Student: The site on CymR, a helix-turn-helix transcriptional regulator, has a single histidine among its lysines, arginines and leucines. A minibinder faces it with its second and third helices.

The target sequence is: MQITGKCDYACRAMLELALRYELNTPVSAQLIAEQREIPEKYLTHILLQLKRAKLITSLRGAQGGYMLLRAPDAITLAEIIEAVEGSLSSQYGSKDSDLHIFWQEIAQKTRDVLARYTLASMLDFTLKSNMFHI

The starting binder is: MKRKVILRLKDANGEILYEFTYEADEEEIEKQIEILEKHGPYGFFGNLSGQALIEIDADDVDEDAIDALDKMMDRFFEYLDDGEEVEIELEVQ

Tutor: All the structures here are computed, as is every verdict on whether binding rises, falls or holds. Each variant is compared with the reference, the best design so far.

Student: What does G46S/I56E do?

Tutor: Predicted binding is weaker. Binder Gly46 only grazed target Lys41 and Thr44, while Ile56 lay against target Lys51 and Arg52. The variant has no reliable placement, so neither substitution can be singled out.

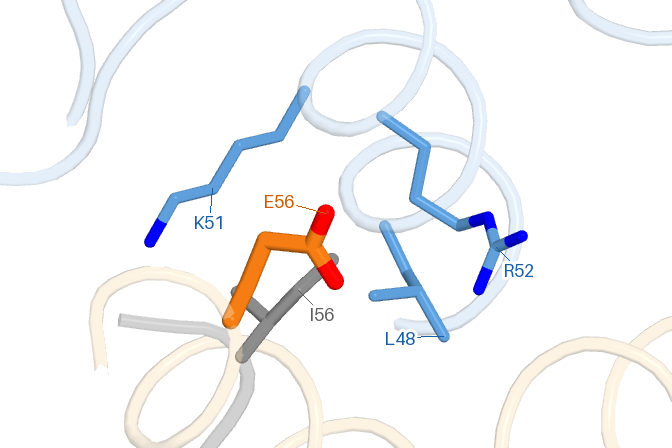
I56E is shown near target Leu48, Lys51 and Arg52, with the old side chain gray, the new one orange and target residues blue. Dashes in these pictures mark polar contacts in a single prediction; the text counts only contacts that most of the models share.

Student: And E63P/D74N?

Tutor: It is predicted to bind more weakly. Binder Glu63 hardly reached target Arg52, but Asp74 had a salt bridge to target Lys6 and a hydrogen bond to Gln49. Asparagine lacks the charge and proline can disturb a helix, though the docking is too uncertain to confirm either explanation.

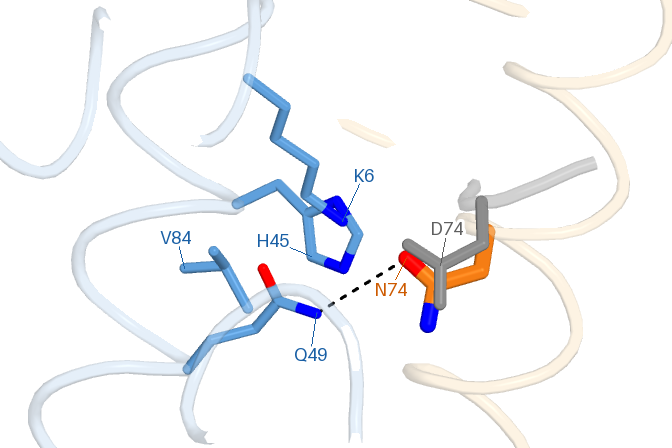
D74N appears with target Lys6, His45 and Gln49.

Student: What about D70N/F77V?

Tutor: Predicted binding weakens, and the pose is uncertain. Binder Asp70 hydrogen-bonded to target His45 and Gln49 and paired with Arg52, while Phe77 rested on target Tyr42 and His45. The lost charge, the smaller side chain or both could be responsible.

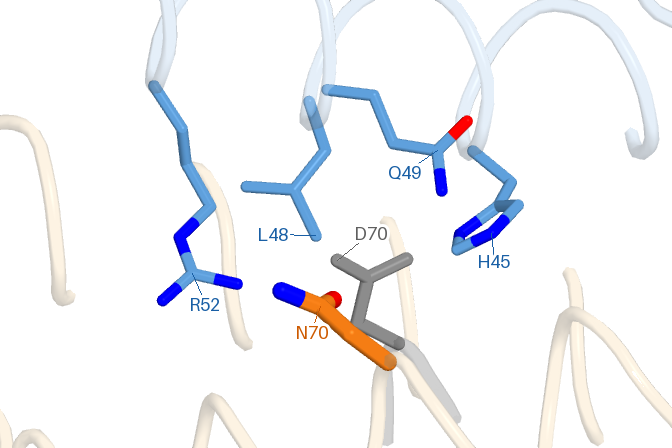
D70N is laid onto the reference pose beside target His45, Gln49 and Arg52.

Student: How does L53I/I54F fare?

Tutor: Predicted binding is stronger, and this becomes the reference. Binder Ile53 keeps leucine's contacts with target Leu47, Leu48 and Tyr66 and its backbone hydrogen bond to Lys51, but gives up side-chain packing against Thr44 and Lys51. Binder Ile54 merely brushed target Arg60, whereas Phe54 spreads across Ser58, Leu59 and Arg60. That extra coverage may help, though the two substitutions arrive together.

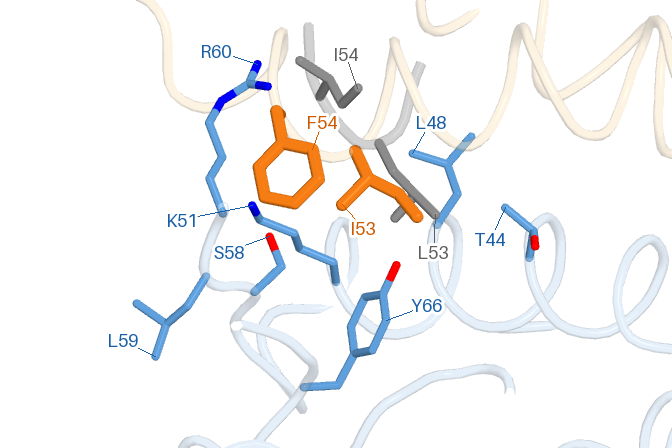
L53I/I54F is drawn with target Leu48, Ser58, Leu59, Arg60 and Tyr66.

Student: What happens with D67K/F77L?

Tutor: Much weaker binding is predicted, with no dependable pose. Binder Asp67 formed a salt bridge with target Arg52, which lysine would be expected to repel. The binder also loses its ring against target Tyr42 and His45, so this variant alone cannot apportion the loss.

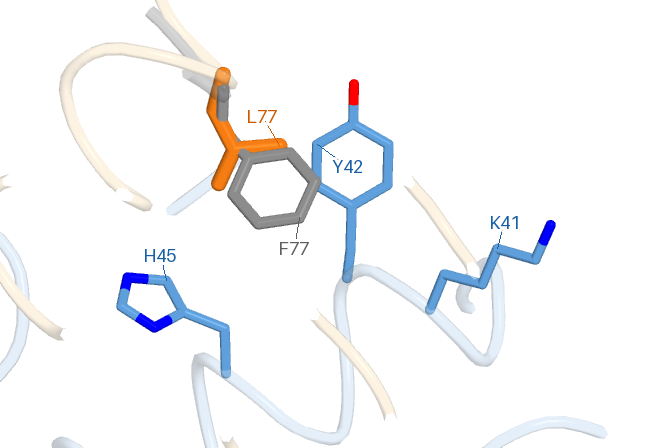
F77L sits beside target Lys41, Tyr42 and His45.

Student: And Y42E in the binder?

Tutor: It gives stronger predicted binding and is carried forward. The tyrosine simply leaned on target Lys41. Glutamate keeps that contact and adds a salt bridge, the likely source of the gain.

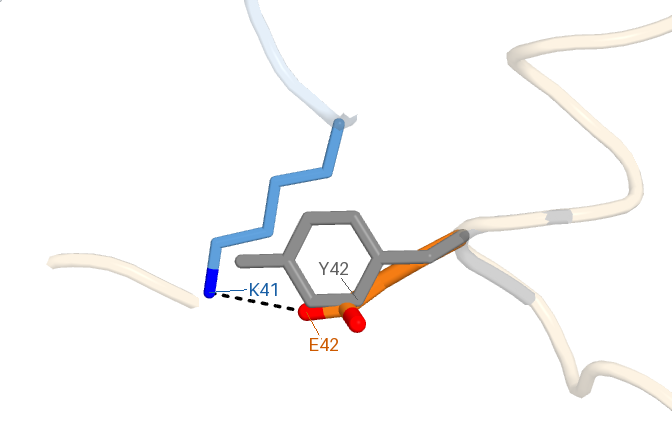
Y42E is shown with target Lys41.

Student: What comes of F54L/I66Q?

Tutor: The prediction is weaker binding. Binder Leu54 touches target Arg60 but leaves Ser58 and Leu59 uncovered. Binder Gln66 stays against target Arg52, as isoleucine did, and adds a hydrogen bond. Elsewhere, binder Ser49 gains a hydrogen bond to target His45, but Asp67 loses its salt bridge to target Arg52 and Asp74 its bond to target Gln49. The losses seem to outweigh the gains.

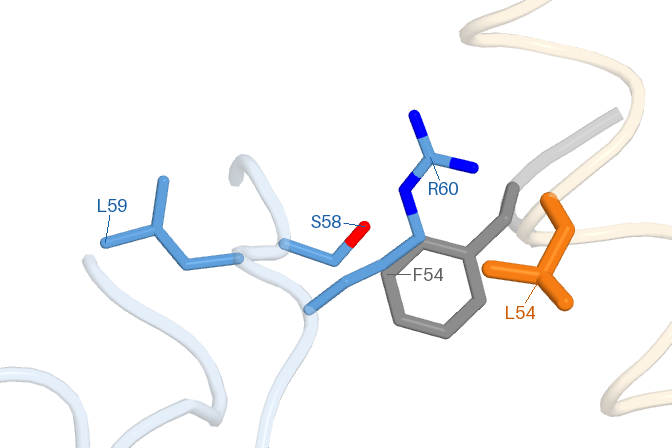
F54L appears against target Ser58, Leu59 and Arg60.

Student: What about F77L alone?

Tutor: Predicted binding is about the same, so the reference keeps Phe77. Leucine reaches target Tyr42 and His45 just as phenylalanine does, suggesting that a ring is optional. This points to D67K as the likely trouble in the earlier pair.

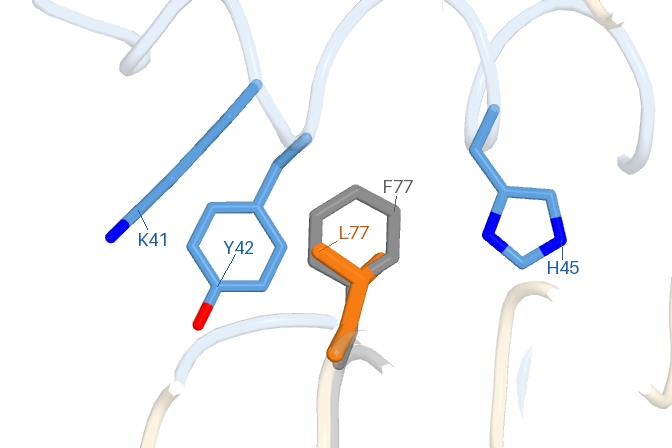
F77L is drawn with target Lys41, Tyr42 and His45.

Student: And I56F?

Tutor: Predicted binding becomes far weaker. In this reference, binder Ile56 nestles against target Leu48 and Arg52, while phenylalanine meets Lys51 and Arg52. The ring may fit poorly, but that shift hardly explains so large a drop.

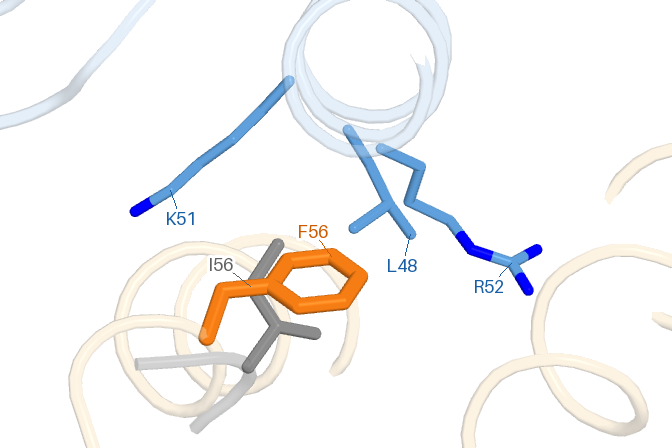
I56F is shown among target Leu48, Lys51 and Arg52.

Student: How about M73I/D74E?

Tutor: This pair is predicted to bind much more weakly, and it cannot be placed with confidence. Binder Met73 lay on target His45, and Asp74 linked target Lys6, His45 and Gln49. Glutamate keeps the charge but is longer, and isoleucine branches close to the backbone, so either might spoil the fit.

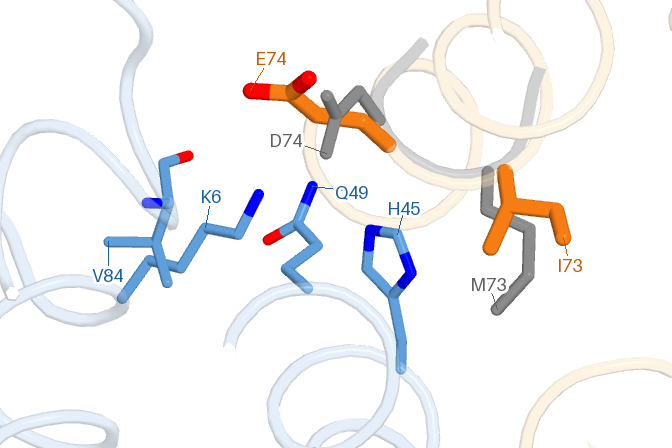
M73I/D74E is laid onto the reference pose near target Lys6, His45 and Gln49.

Student: What does F54I/I56E do?

Tutor: Predicted binding is far weaker, with the binder's position unresolved. The pair removes the ring covering target Ser58, Leu59 and Arg60 and the isoleucine touching target Leu48 and Arg52. Losing both hydrophobic contacts is a plausible cause.

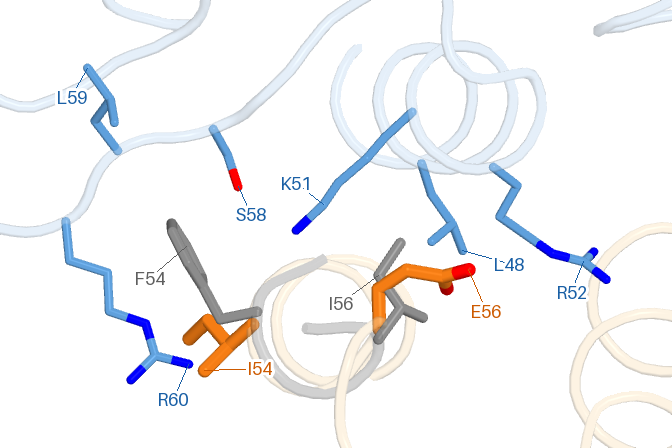
F54I/I56E appears with target Leu48, Arg52, Ser58, Leu59 and Arg60.

Student: And D57Y?

Tutor: It leads to much weaker predicted binding and no trustworthy pose. Binder Asp57 made a salt bridge with target Lys51, which a bulky, neutral tyrosine cannot replace. Charge probably matters here, and size may too.

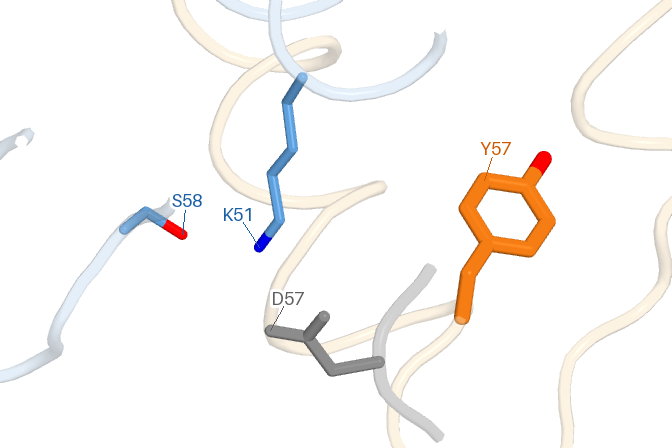
D57Y is laid onto the reference pose beside target Lys51 and Ser58.

Student: What about S49Y?

Tutor: Binding is predicted to be far weaker. Binder Ser49 touched only target Thr44, while tyrosine also reaches Leu48 and hydrogen-bonds to His45. Other contacts appear too, but binder Ala52 loses target Leu48, Ile53 loses target Leu47, and Phe77 loses target His45. The ring seems to gain its contacts by unseating its neighbors.

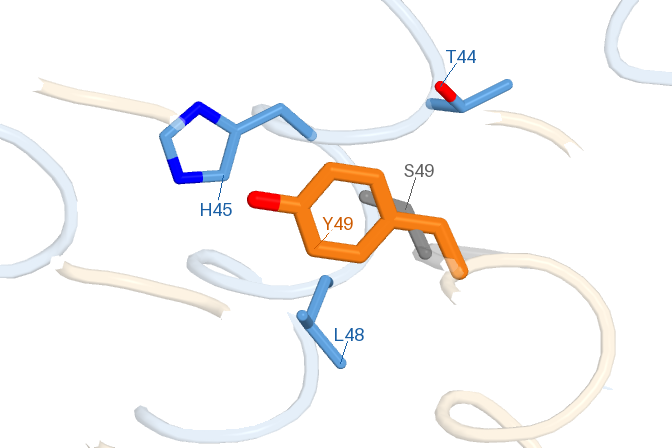
S49Y is drawn with target Thr44, His45 and Leu48.

Student: And S49A?

Tutor: Predicted binding is far stronger, making this the reference. Alanine touches target Thr44 just as serine did, so the contacts do not explain the gain. It may help by favoring the helix and removing a hydroxyl from a tight spot.

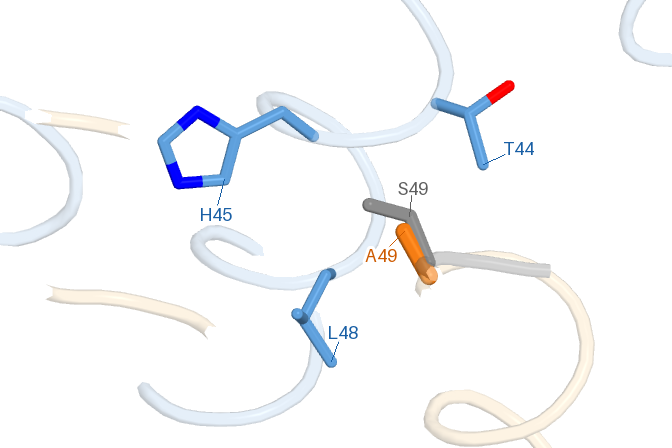
S49A is shown with target Thr44, His45 and Leu48.

Student: What does I56E do by itself?

Tutor: Weaker binding is predicted. Binder Ile56 now rests on target Lys51. Glutamate keeps that contact and adds a salt bridge to target Arg52, yet this does not pay off. Binder Asp67 and Asp70 already sit near that arginine, so another acid may be worth less than a compact hydrophobic group.

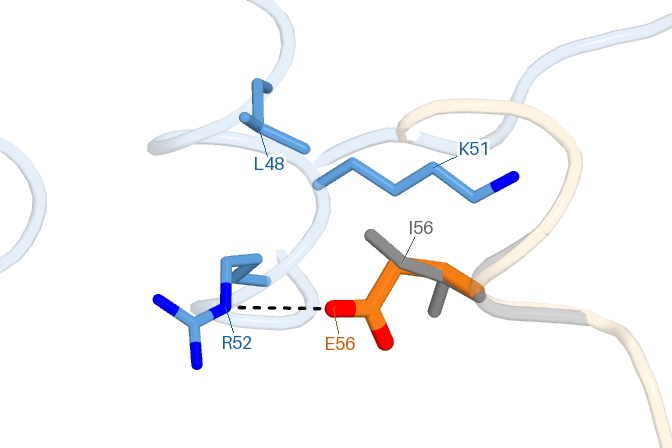
I56E sits near target Leu48, Lys51 and Arg52.

Student: How does E42R fare?

Tutor: Its predicted binding is much weaker. Arginine still touches target Lys41, but glutamate's salt bridge gives way to two positive charges close together. The ranking of glutamate over tyrosine and arginine fits a preference for negative charge.

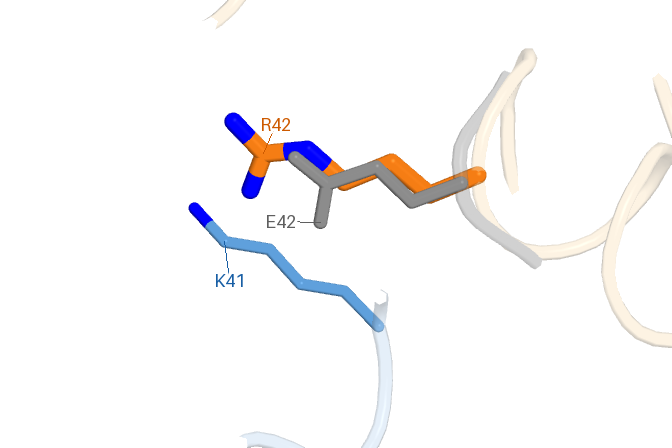
E42R appears beside target Lys41.

Student: And F54I alone?

Tutor: The result is far weaker predicted binding. Binder Phe54 covered target Ser58, Leu59 and Arg60, whereas isoleucine makes no lasting contact with the target. This isolates the ring's value and suggests it contributed to the gain from L53I/I54F.

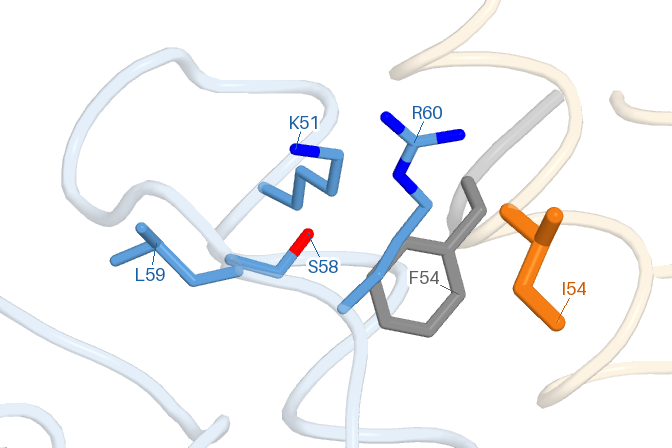
F54I is drawn with target Ser58, Leu59 and Arg60.

Student: What about E42W/F77R?

Tutor: Predicted binding is much weaker. Binder Trp42 touches target Lys41 and Tyr42 but forfeits the salt bridge. Binder Arg77 keeps target Tyr42, loses phenylalanine's contacts with Lys41 and His45, and brings positive charge near Lys6. Binder Asp74 also loses its hydrogen bond to target Gln49. Either substitution could do harm.

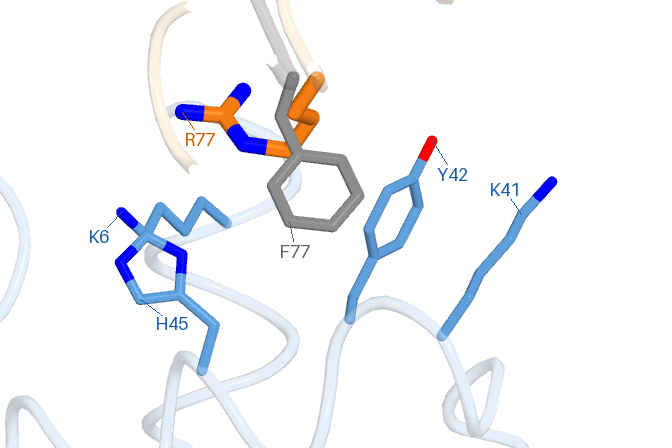
F77R is shown among target Lys6, Lys41, Tyr42 and His45.

Student: Which design comes out best overall?

Tutor: The one carrying Y42E/S49A/L53I/I54F, which has a confidently modelled interface and far stronger predicted binding than the start.

Its sequence is: MKRKVILRLKDANGEILYEFTYEADEEEIEKQIEILEKHGPEGFFGNLAGQAIFEIDADDVDEDAIDALDKMMDRFFEYLDDGEEVEIELEVQ

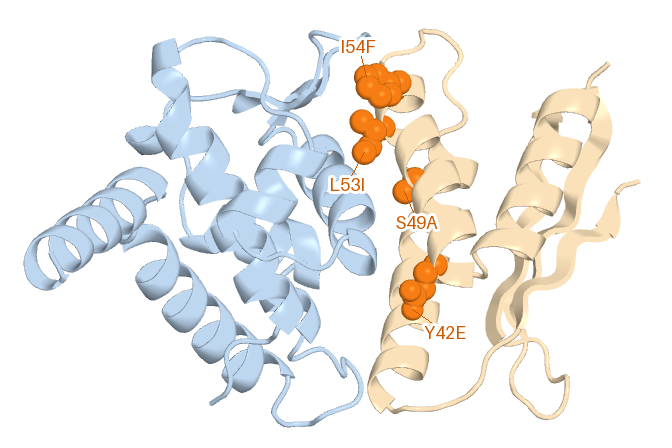
The final complex shows the target in pale blue, the binder in pale orange and the side chains that differ from the start as orange spheres.

Student: So what does this target want from a binder?

Tutor: The predictions favor acids placed against its positive charges: binder Glu42 at target Lys41, Asp57 at Lys51, Asp67 and Asp70 at Arg52, and Asp74 at Lys6. The last two also hydrogen-bond to target Gln49. Support is most direct for Glu42 and Asp57, since the others change only in paired substitutions.

Among these charges, the predictions favor well-fitted hydrophobic groups. Binder position 49 does best with a small alanine against target Thr44, and Ile53 sits on target Leu47, Leu48 and Tyr66. Binder position 54 prefers phenylalanine across target Ser58, Leu59 and Arg60, and position 56 prefers isoleucine. Binder Met73 rests on target His45, and position 77 accepts phenylalanine or leucine against target Tyr42 and His45.

They disfavor positive charge facing the target's lysines and arginines, large rings at binder positions 49, 56 and 57, and an acid at 56. An added contact does not guarantee stronger predicted binding, especially when it displaces others.